Researcher: What is the target, and where does the antibody sit on it?

Modeller: The target is MobC, a bacterial plasmid mobilization relaxosome protein. The site is a helical surface mixing hydrophobic, polar and charged side chains. Every structure and binding outcome here is a prediction from modelled complexes, with nothing measured.

Researcher: The target sequence is: MSNVKPANERQVKRINFRLDQTEYTKLKLSAETYGLTVSNYAKKLALNSKLQQPYFDHTATKELLLELSRQGTNLNQVARQLNQQPEMPQTAQLLAALQATREEYRKLWQQLQK

The starting antibody Fv is: VH: QVQLQESGPGLVKPSETLSLTCTVSGFSVSGYYWHWVRQAPGKGLEWLGVIYFSGKTEYNTPFTSRLTISVDTSKNQFSLKLSSVTAADTAVYYCAREDFFLFDHWGQGTLVTVSS VL: EIVLTQSPDFQSVTPKEKVTITCRASQSVVLIIHWYQQKPDQSPKLLIKHDNTLESGIPSRFSGSGSGTDFTLTINSLEAEDAATYYCQQYYGTHFTFGQGTKLEIK

Computed backbone of the complex, before any changes:
Amino acid sequence: MSNVKPANERQVKRINFRLDQTEYTKLKLSAETYGLTVSNYAKKLALNSKLQQPYFDHTATKELLLELSRQGTNLNQVARQLNQQPEMPQTAQLLAALQATREEYRKLWQQLQK
Amino acid sequence: QVQLQESGPGLVKPSETLSLTCTVSGFSVSGYYWHWVRQAPGKGLEWLGVIYFSGKTEYNTPFTSRLTISVDTSKNQFSLKLSSVTAADTAVYYCAREDFFLFDHWGQGTLVTVSS
Amino acid sequence: EIVLTQSPDFQSVTPKEKVTITCRASQSVVLIIHWYQQKPDQSPKLLIKHDNTLESGIPSRFSGSGSGTDFTLTINSLEAEDAATYYCQQYYGTHFTFGQGTKLEIK
């Protein structure tokens, strides 16, 4: 037989630290994007709250990820052509810059998915 | 045209280390992202890990303690070592090239059987 | 961790019919899905990239779409050579994951 309280947003689990007022305030600030208490908000985690910090909605994020994919493909094509022309002046410098740019696009992708 | 070919022993004893090499032809391993993916008999695809052109690696969670991926630019190869293998590691192992979070080129795959 | 669940696991299909395979993500996050075809004893082959873009050389009877956490691969008029296992794939965080696969066989 389940002991779960069914209907009122009872605090099923509590976050409680010995310096709870100080560290609790830090967690409270993180949880305020939930619009909930620290304890209730913990299950949502600040990372998946979309109430207060929508940097982009999911539609805009999807379009940005798709555009990064198109540009990533273009960068790969340029890098491929430079790899086939090692005699060009500054080819090594250009390849290094392209590789750095591809790493930044990868980081942006990861940040946009958060 | 890019070609990837896995090579290594087809039989490995339990508790030993599975070691495979992917030889890349028609393209330099430098500057790209190289993956290992495996498939147990009759099962689906399982991503194992990646090596970046910087030498940085990312491993799937179950393999973080057992898997090492490395690159040898002088031979245009990258390699996999999986330690402490069991029968559950029996699979076809594929190497693959990544084109921005997808796999556009795959090796033929090599079956590795873990058995005494 | 993102789990991709495909449906159905297996389907016996009649040539010329429309086939729809689904791929569902376990969490409500923004994903981009790629699809692979694997014929018996062969390596996977990229089929559709970025949800709905056909890879070069792939017949136009294949199409992809996605909405929210639900993504589909459609074969509009099945051919006998389309008998294969199909996988969806995504990248999230630092991890790549595949769906468990959908096997299509010809009746």

Modeller: Numbering is sequential along each chain. H: and L: mark the antibody's heavy and light chains, and target residues have no prefix. The parent sequence means the best design so far.

Researcher: Does H:F101E with L:S28H bring about stronger binding than the parent sequence has?

Modeller: No, predicted binding weakens sharply. H:F101 in CDR-H3 lies against R106 and W109, while L:S28 in CDR-L1 only grazes H58. The mutant has no reliable pose, but a charge may be poorly tolerated beside the tryptophan.

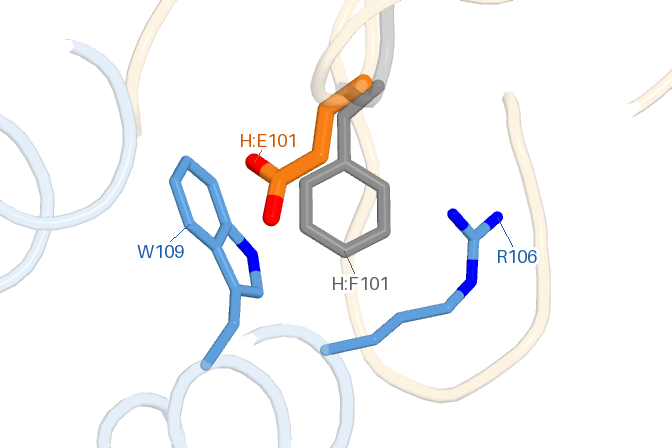
H:F101E is overlaid on the earlier pose, with the old side chain gray, the new one orange, and target residues R106 and W109 blue. Only one of the repeated predictions is pictured each time, with dashes for its possible hydrogen bonds; a bond that most other predictions lack is treated as absent in the text.

Researcher: Is L:D51Y with L:Y92N positive, negative or null for affinity?

Modeller: Strongly negative, by prediction. L:D51 in CDR-L2 forms a salt bridge with K62, and L:Y92 in CDR-L3 rests against Q113. Losing either the charge or the ring could matter, though the mutant cannot be placed with confidence.

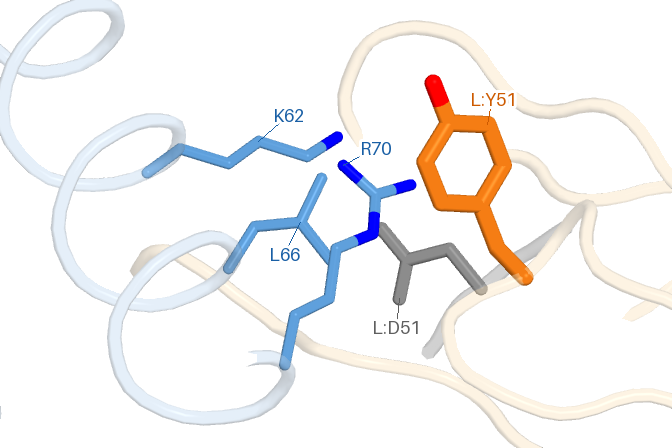
L:D51Y is shown with K62, L66 and R70.

Researcher: Briefly, how do H:G31D, H:F101E and L:D51E together change binding?

Modeller: They severely erode predicted binding, leaving no dependable pose. The backbone of H:G31 in CDR-H1 hydrogen-bonds to R102. Replacing that glycine may constrain the loop, while the other mutations lengthen the acid facing K62 and again put charge near W109.

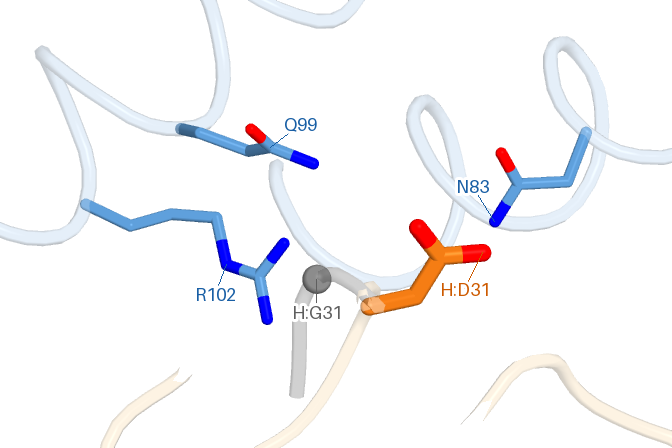
H:G31D is overlaid on the earlier pose with N83, Q99 and R102.

Researcher: Does H:F101R with L:Y92F strengthen binding?

Modeller: No, modelled binding weakens, and the pose is uncertain. L:F92 retains a ring that could meet Q113, so I suspect the arginine, which replaces a hydrophobic contact with positive charge beside R106.

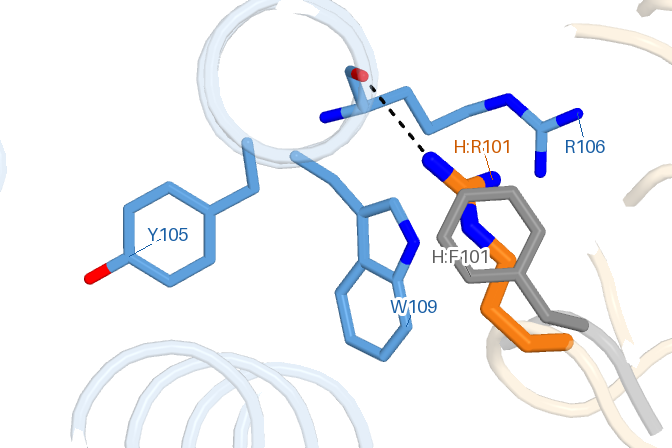
H:F101R is shown with Y105, R106 and W109.

Researcher: How would you rate H:E98A with L:F96I for affinity?

Modeller: I expect a large negative effect. H:E98 in CDR-H3 forms a salt bridge with R106, which L:F96 in CDR-L3 merely brushes. No trustworthy pose emerges, but losing the acid seems the likelier cause.

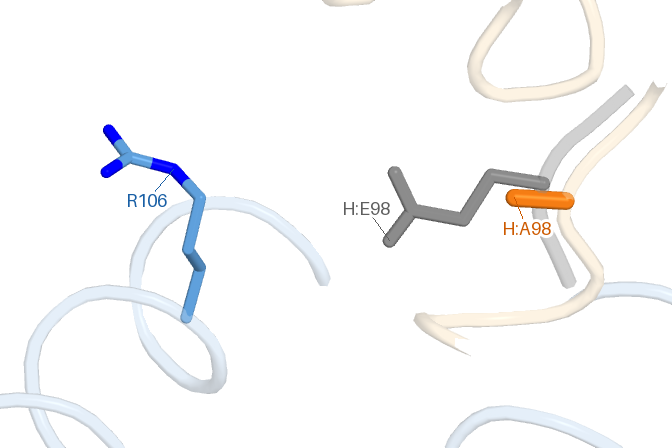
H:E98A is shown with R106.

Researcher: What does H:F27M do to binding?

Modeller: It leaves predicted binding about as is. The CDR-H1 phenylalanine leans on R80, whereas methionine finds no lasting contact, and H:Y32 loses its packing against N76. Those contacts appear dispensable, and the parent sequence stays.

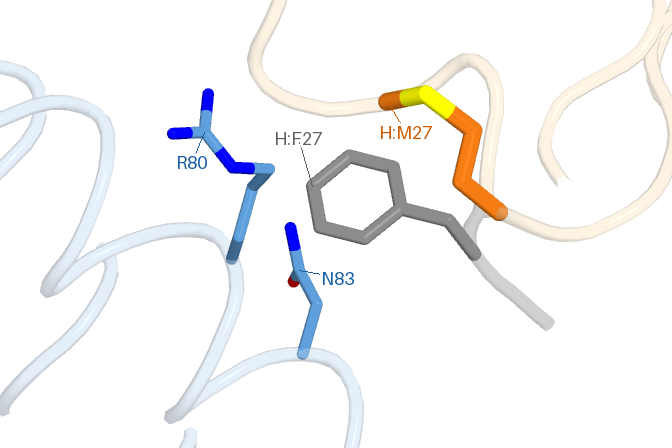
H:F27M is shown with R80 and N83.

Researcher: Do H:Y33H and H:D99L give stronger binding?

Modeller: No, computed binding falls steeply, with no settled pose. H:Y33 in CDR-H1 hydrogen-bonds to E103 and lies against it and R106, while H:D99 in CDR-H3 hydrogen-bonds to N76. Histidine has less reach and leucine's side chain cannot hydrogen-bond, so either could be responsible.

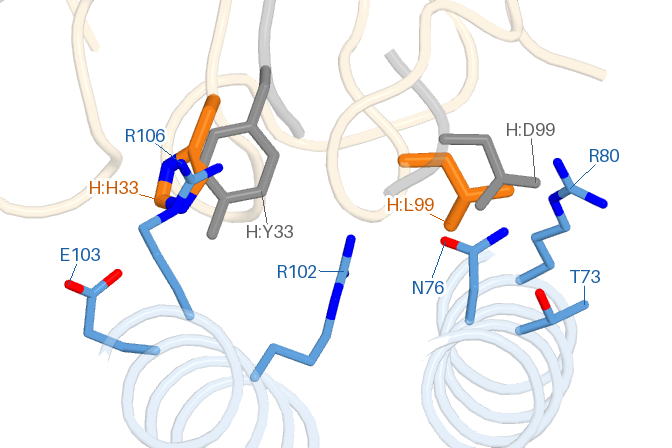
H:Y33H and H:D99L are shown with N76, E103, R106 and nearby target residues.

Researcher: Rate H:Y32T with H:Y52A for affinity.

Modeller: Roughly null in the predictions, so neither is kept. H:Y32 in CDR-H1 contacts N76 and bonds to its backbone; threonine bonds to R102 instead. H:Y52 in CDR-H2 rests on R106; alanine just skims E103. With a new bond from the H:S30 backbone to Q99, gains may offset losses.

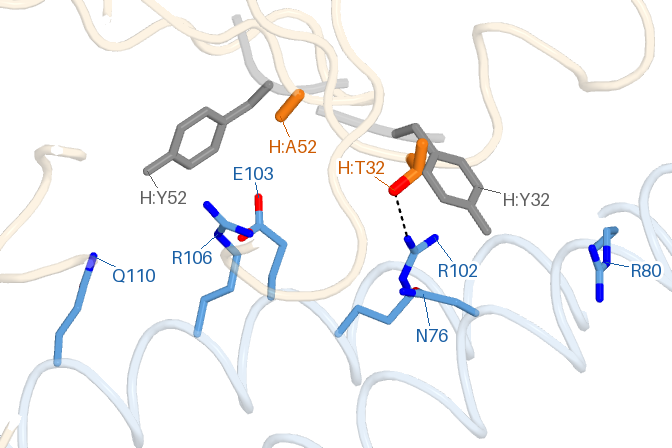
H:Y32T and H:Y52A are shown with target residues including N76, R102, E103 and R106.

Researcher: Explain how H:F101I with L:T94Y changes binding.

Modeller: The pair greatly boosts predicted binding and enters the parent sequence. Isoleucine keeps the W109 contact but gives up R106. In CDR-L3, where threonine has no consistent partner, L:Y94 lies against R106 and Q110, its backbone bonding to Q110. The hydrophobic patch seems to stay covered while the tyrosine extends the interface, though their contributions cannot be separated.

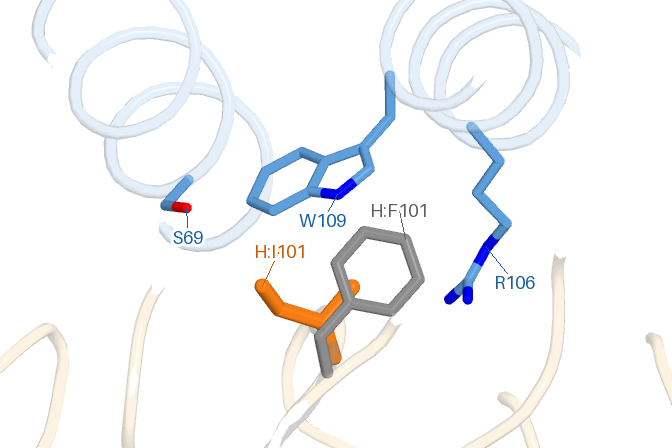
H:F101I is shown with S69, R106 and W109.

Researcher: Do H:S54K, H:I101D and L:G93S improve on that parent sequence?

Modeller: No, predicted binding is far weaker, without a credible pose. H:S54 in CDR-H2 hardly reaches Q99, and the L:G93 backbone in CDR-L3 bonds to Q110. Aspartate beside W109 fits the pattern of unfavorable charges at H:101, but losing the glycine could also hurt.

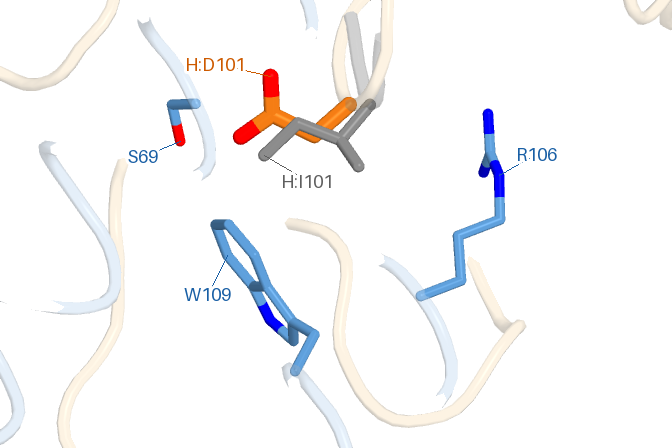
H:I101D is overlaid on the earlier pose with S69, R106 and W109.

Researcher: Is H:Y33D positive, negative or null?

Modeller: Positive for predicted affinity, and it is carried forward. In the parent sequence, the tyrosine lies against Q99, R102 and R106. Aspartate forms salt bridges with both arginines, suggesting that complementary charge is worth more here than aromatic bulk.

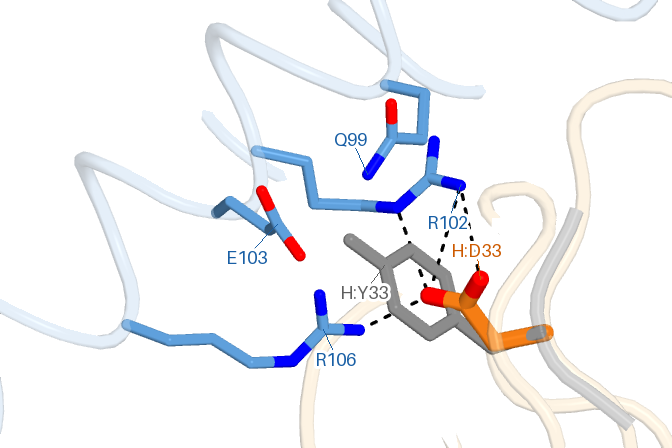
H:Y33D is shown with Q99, R102, E103 and R106.

Researcher: What do H:K56Y, L:V30S and L:Y91A do to binding?

Modeller: They erode it badly in the model. Replacing H:K56 in CDR-H2 removes a salt bridge to E103. L:V30 in CDR-L1 nestles against H58, T61, K62 and L65; serine trades that packing for a hydrogen bond to H58. In CDR-L3, alanine loses L:Y91's packing against W109 and bonds to Q110 and Q113, making only a backbone bond to W109. Any of these losses could contribute.

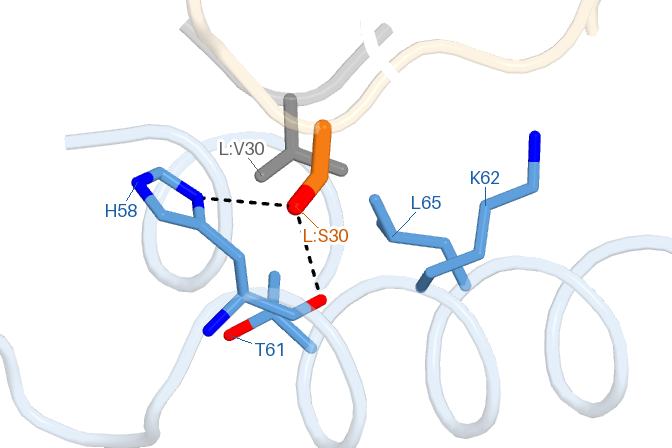
L:V30S is shown with H58, T61, K62 and L65.

Researcher: Does H:S54N with L:Y91M make binding stronger?

Modeller: No, it is predicted to weaken greatly. Asparagine loses the serine's contact with Q99. Methionine still meets W109, but the bonds to Q110 and Q113 disappear. Hydrophobic contact alone may be insufficient at L:91, although this mutant does not isolate that position.

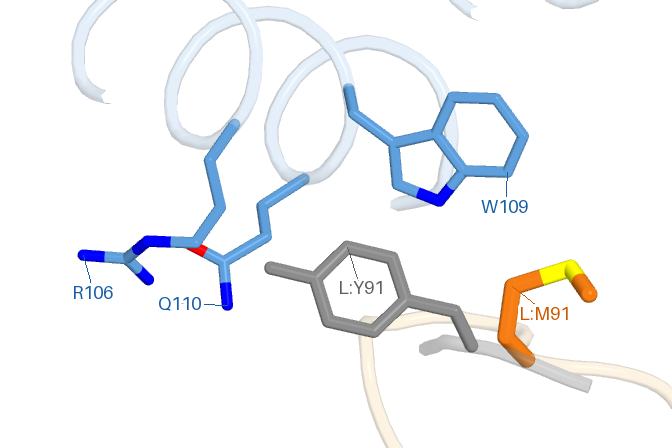
L:Y91M is shown with R106, W109 and Q110.

Researcher: How do H:D99T, L:G93S and L:Y94H rate for affinity?

Modeller: Strongly negative, as computed. Threonine touches N76 without aspartate's hydrogen bond, and serine loses the glycine's backbone bond to Q110. Histidine bonds to Q110 but lacks the tyrosine's packing there and against R106. A poorer CDR-L3 fit is one plausible explanation.

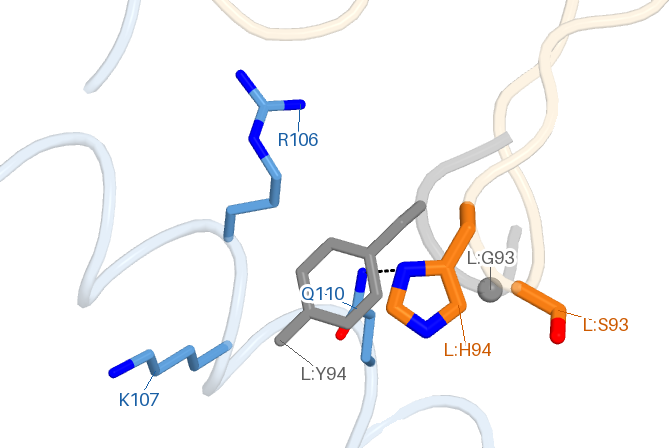
L:Y94H and L:G93S are shown with R106, K107 and Q110.

Researcher: Briefly, how do H:F27E, H:D99N and H:I101P affect binding?

Modeller: They boost predicted binding, and all three join the parent sequence. Glutamate keeps the R80 contact and adds a salt bridge. Asparagine exchanges the N76 bond for packing against G72 and T73 and hydrogen bonds to T73. Proline remains nonpolar against W109 and also reaches S69. Each looks compatible with its surroundings, but the credit belongs to the set.

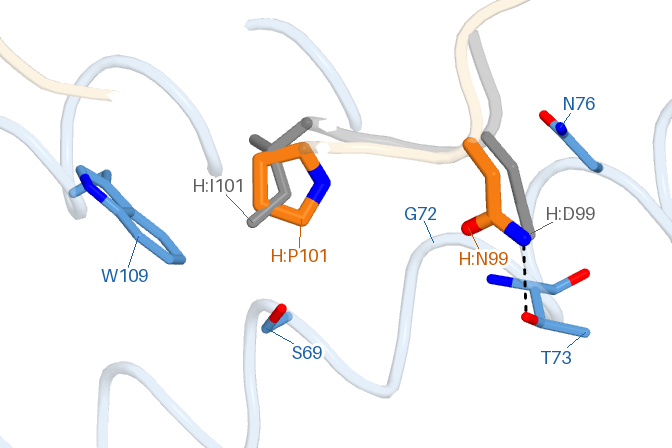
H:D99N and H:I101P are shown with S69, G72, T73, N76 and W109.

Researcher: Does H:D33T bring about stronger binding?

Modeller: No, modelled binding weakens. The aspartate now hydrogen-bonds to Q99 and forms a salt bridge with R106, whereas threonine only grazes those two and R102. L:H50 also loses its bond to S69. This single mutation supports the value of an acid at H:33.

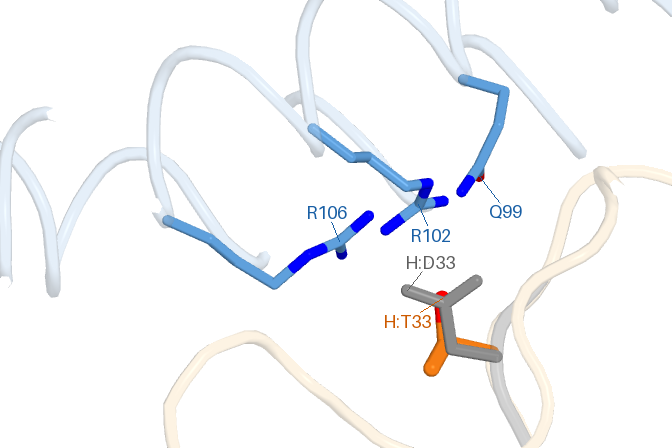
H:D33T is shown with Q99, R102 and R106.

Researcher: Which design is best overall?

Modeller: The one carrying H:F27E, H:Y33D, H:D99N, H:F101P and L:T94Y relative to the start. It is predicted to bind far better, with a confidently modelled interface.

Its sequence is: VH: QVQLQESGPGLVKPSETLSLTCTVSGESVSGYDWHWVRQAPGKGLEWLGVIYFSGKTEYNTPFTSRLTISVDTSKNQFSLKLSSVTAADTAVYYCARENFPLFDHWGQGTLVTVSS VL: EIVLTQSPDFQSVTPKEKVTITCRASQSVVLIIHWYQQKPDQSPKLLIKHDNTLESGIPSRFSGSGSGTDFTLTINSLEAEDAATYYCQQYYGYHFTFGQGTKLEIK

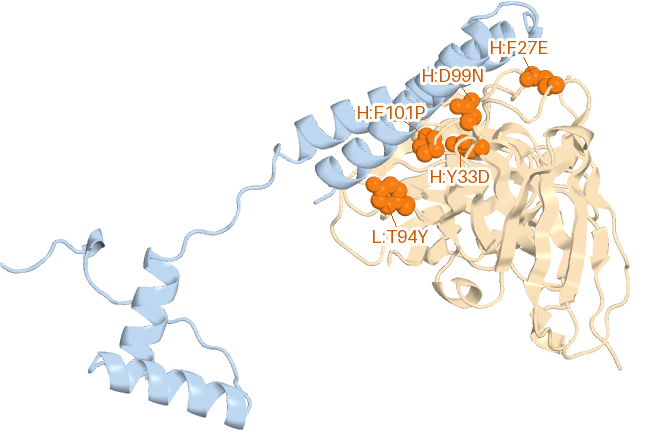
The final complex shows the target in pale blue and the binder in pale orange, with side chains that differ from the start as orange spheres.

Researcher: What does this target want from a binder?

Modeller: The predictions favor acids facing its basic residues: H:D33 and H:E98 at R106, H:E27 at R80, and L:D51 at K62. The evidence is clearest for H:D33, because the other acids are gained or lost only alongside further mutations.

Around W109, they favor nonpolar or aromatic packing, supplied by H:F100, H:P101, L:I32 and L:Y91, with L:V30 covering the patch around L65. Isoleucine and proline at H:101 both appear in improved designs. Near Q110, the favored CDR-L3 has tyrosines at L:91 and L:94 and glycine at L:93, combining ring packing with hydrogen bonds. A small polar side chain, aspartate or asparagine, seems to suit H:99 beside T73 and N76, while H:Y32 and H:Y52 appear more replaceable.

They argue against either charge at H:101, removing the acids that pair with R106 or K62, and replacing the CDR-L3 residues that hold Q110. Most of those warnings rest on combined mutations, so the blame assigned to any one position remains an inference.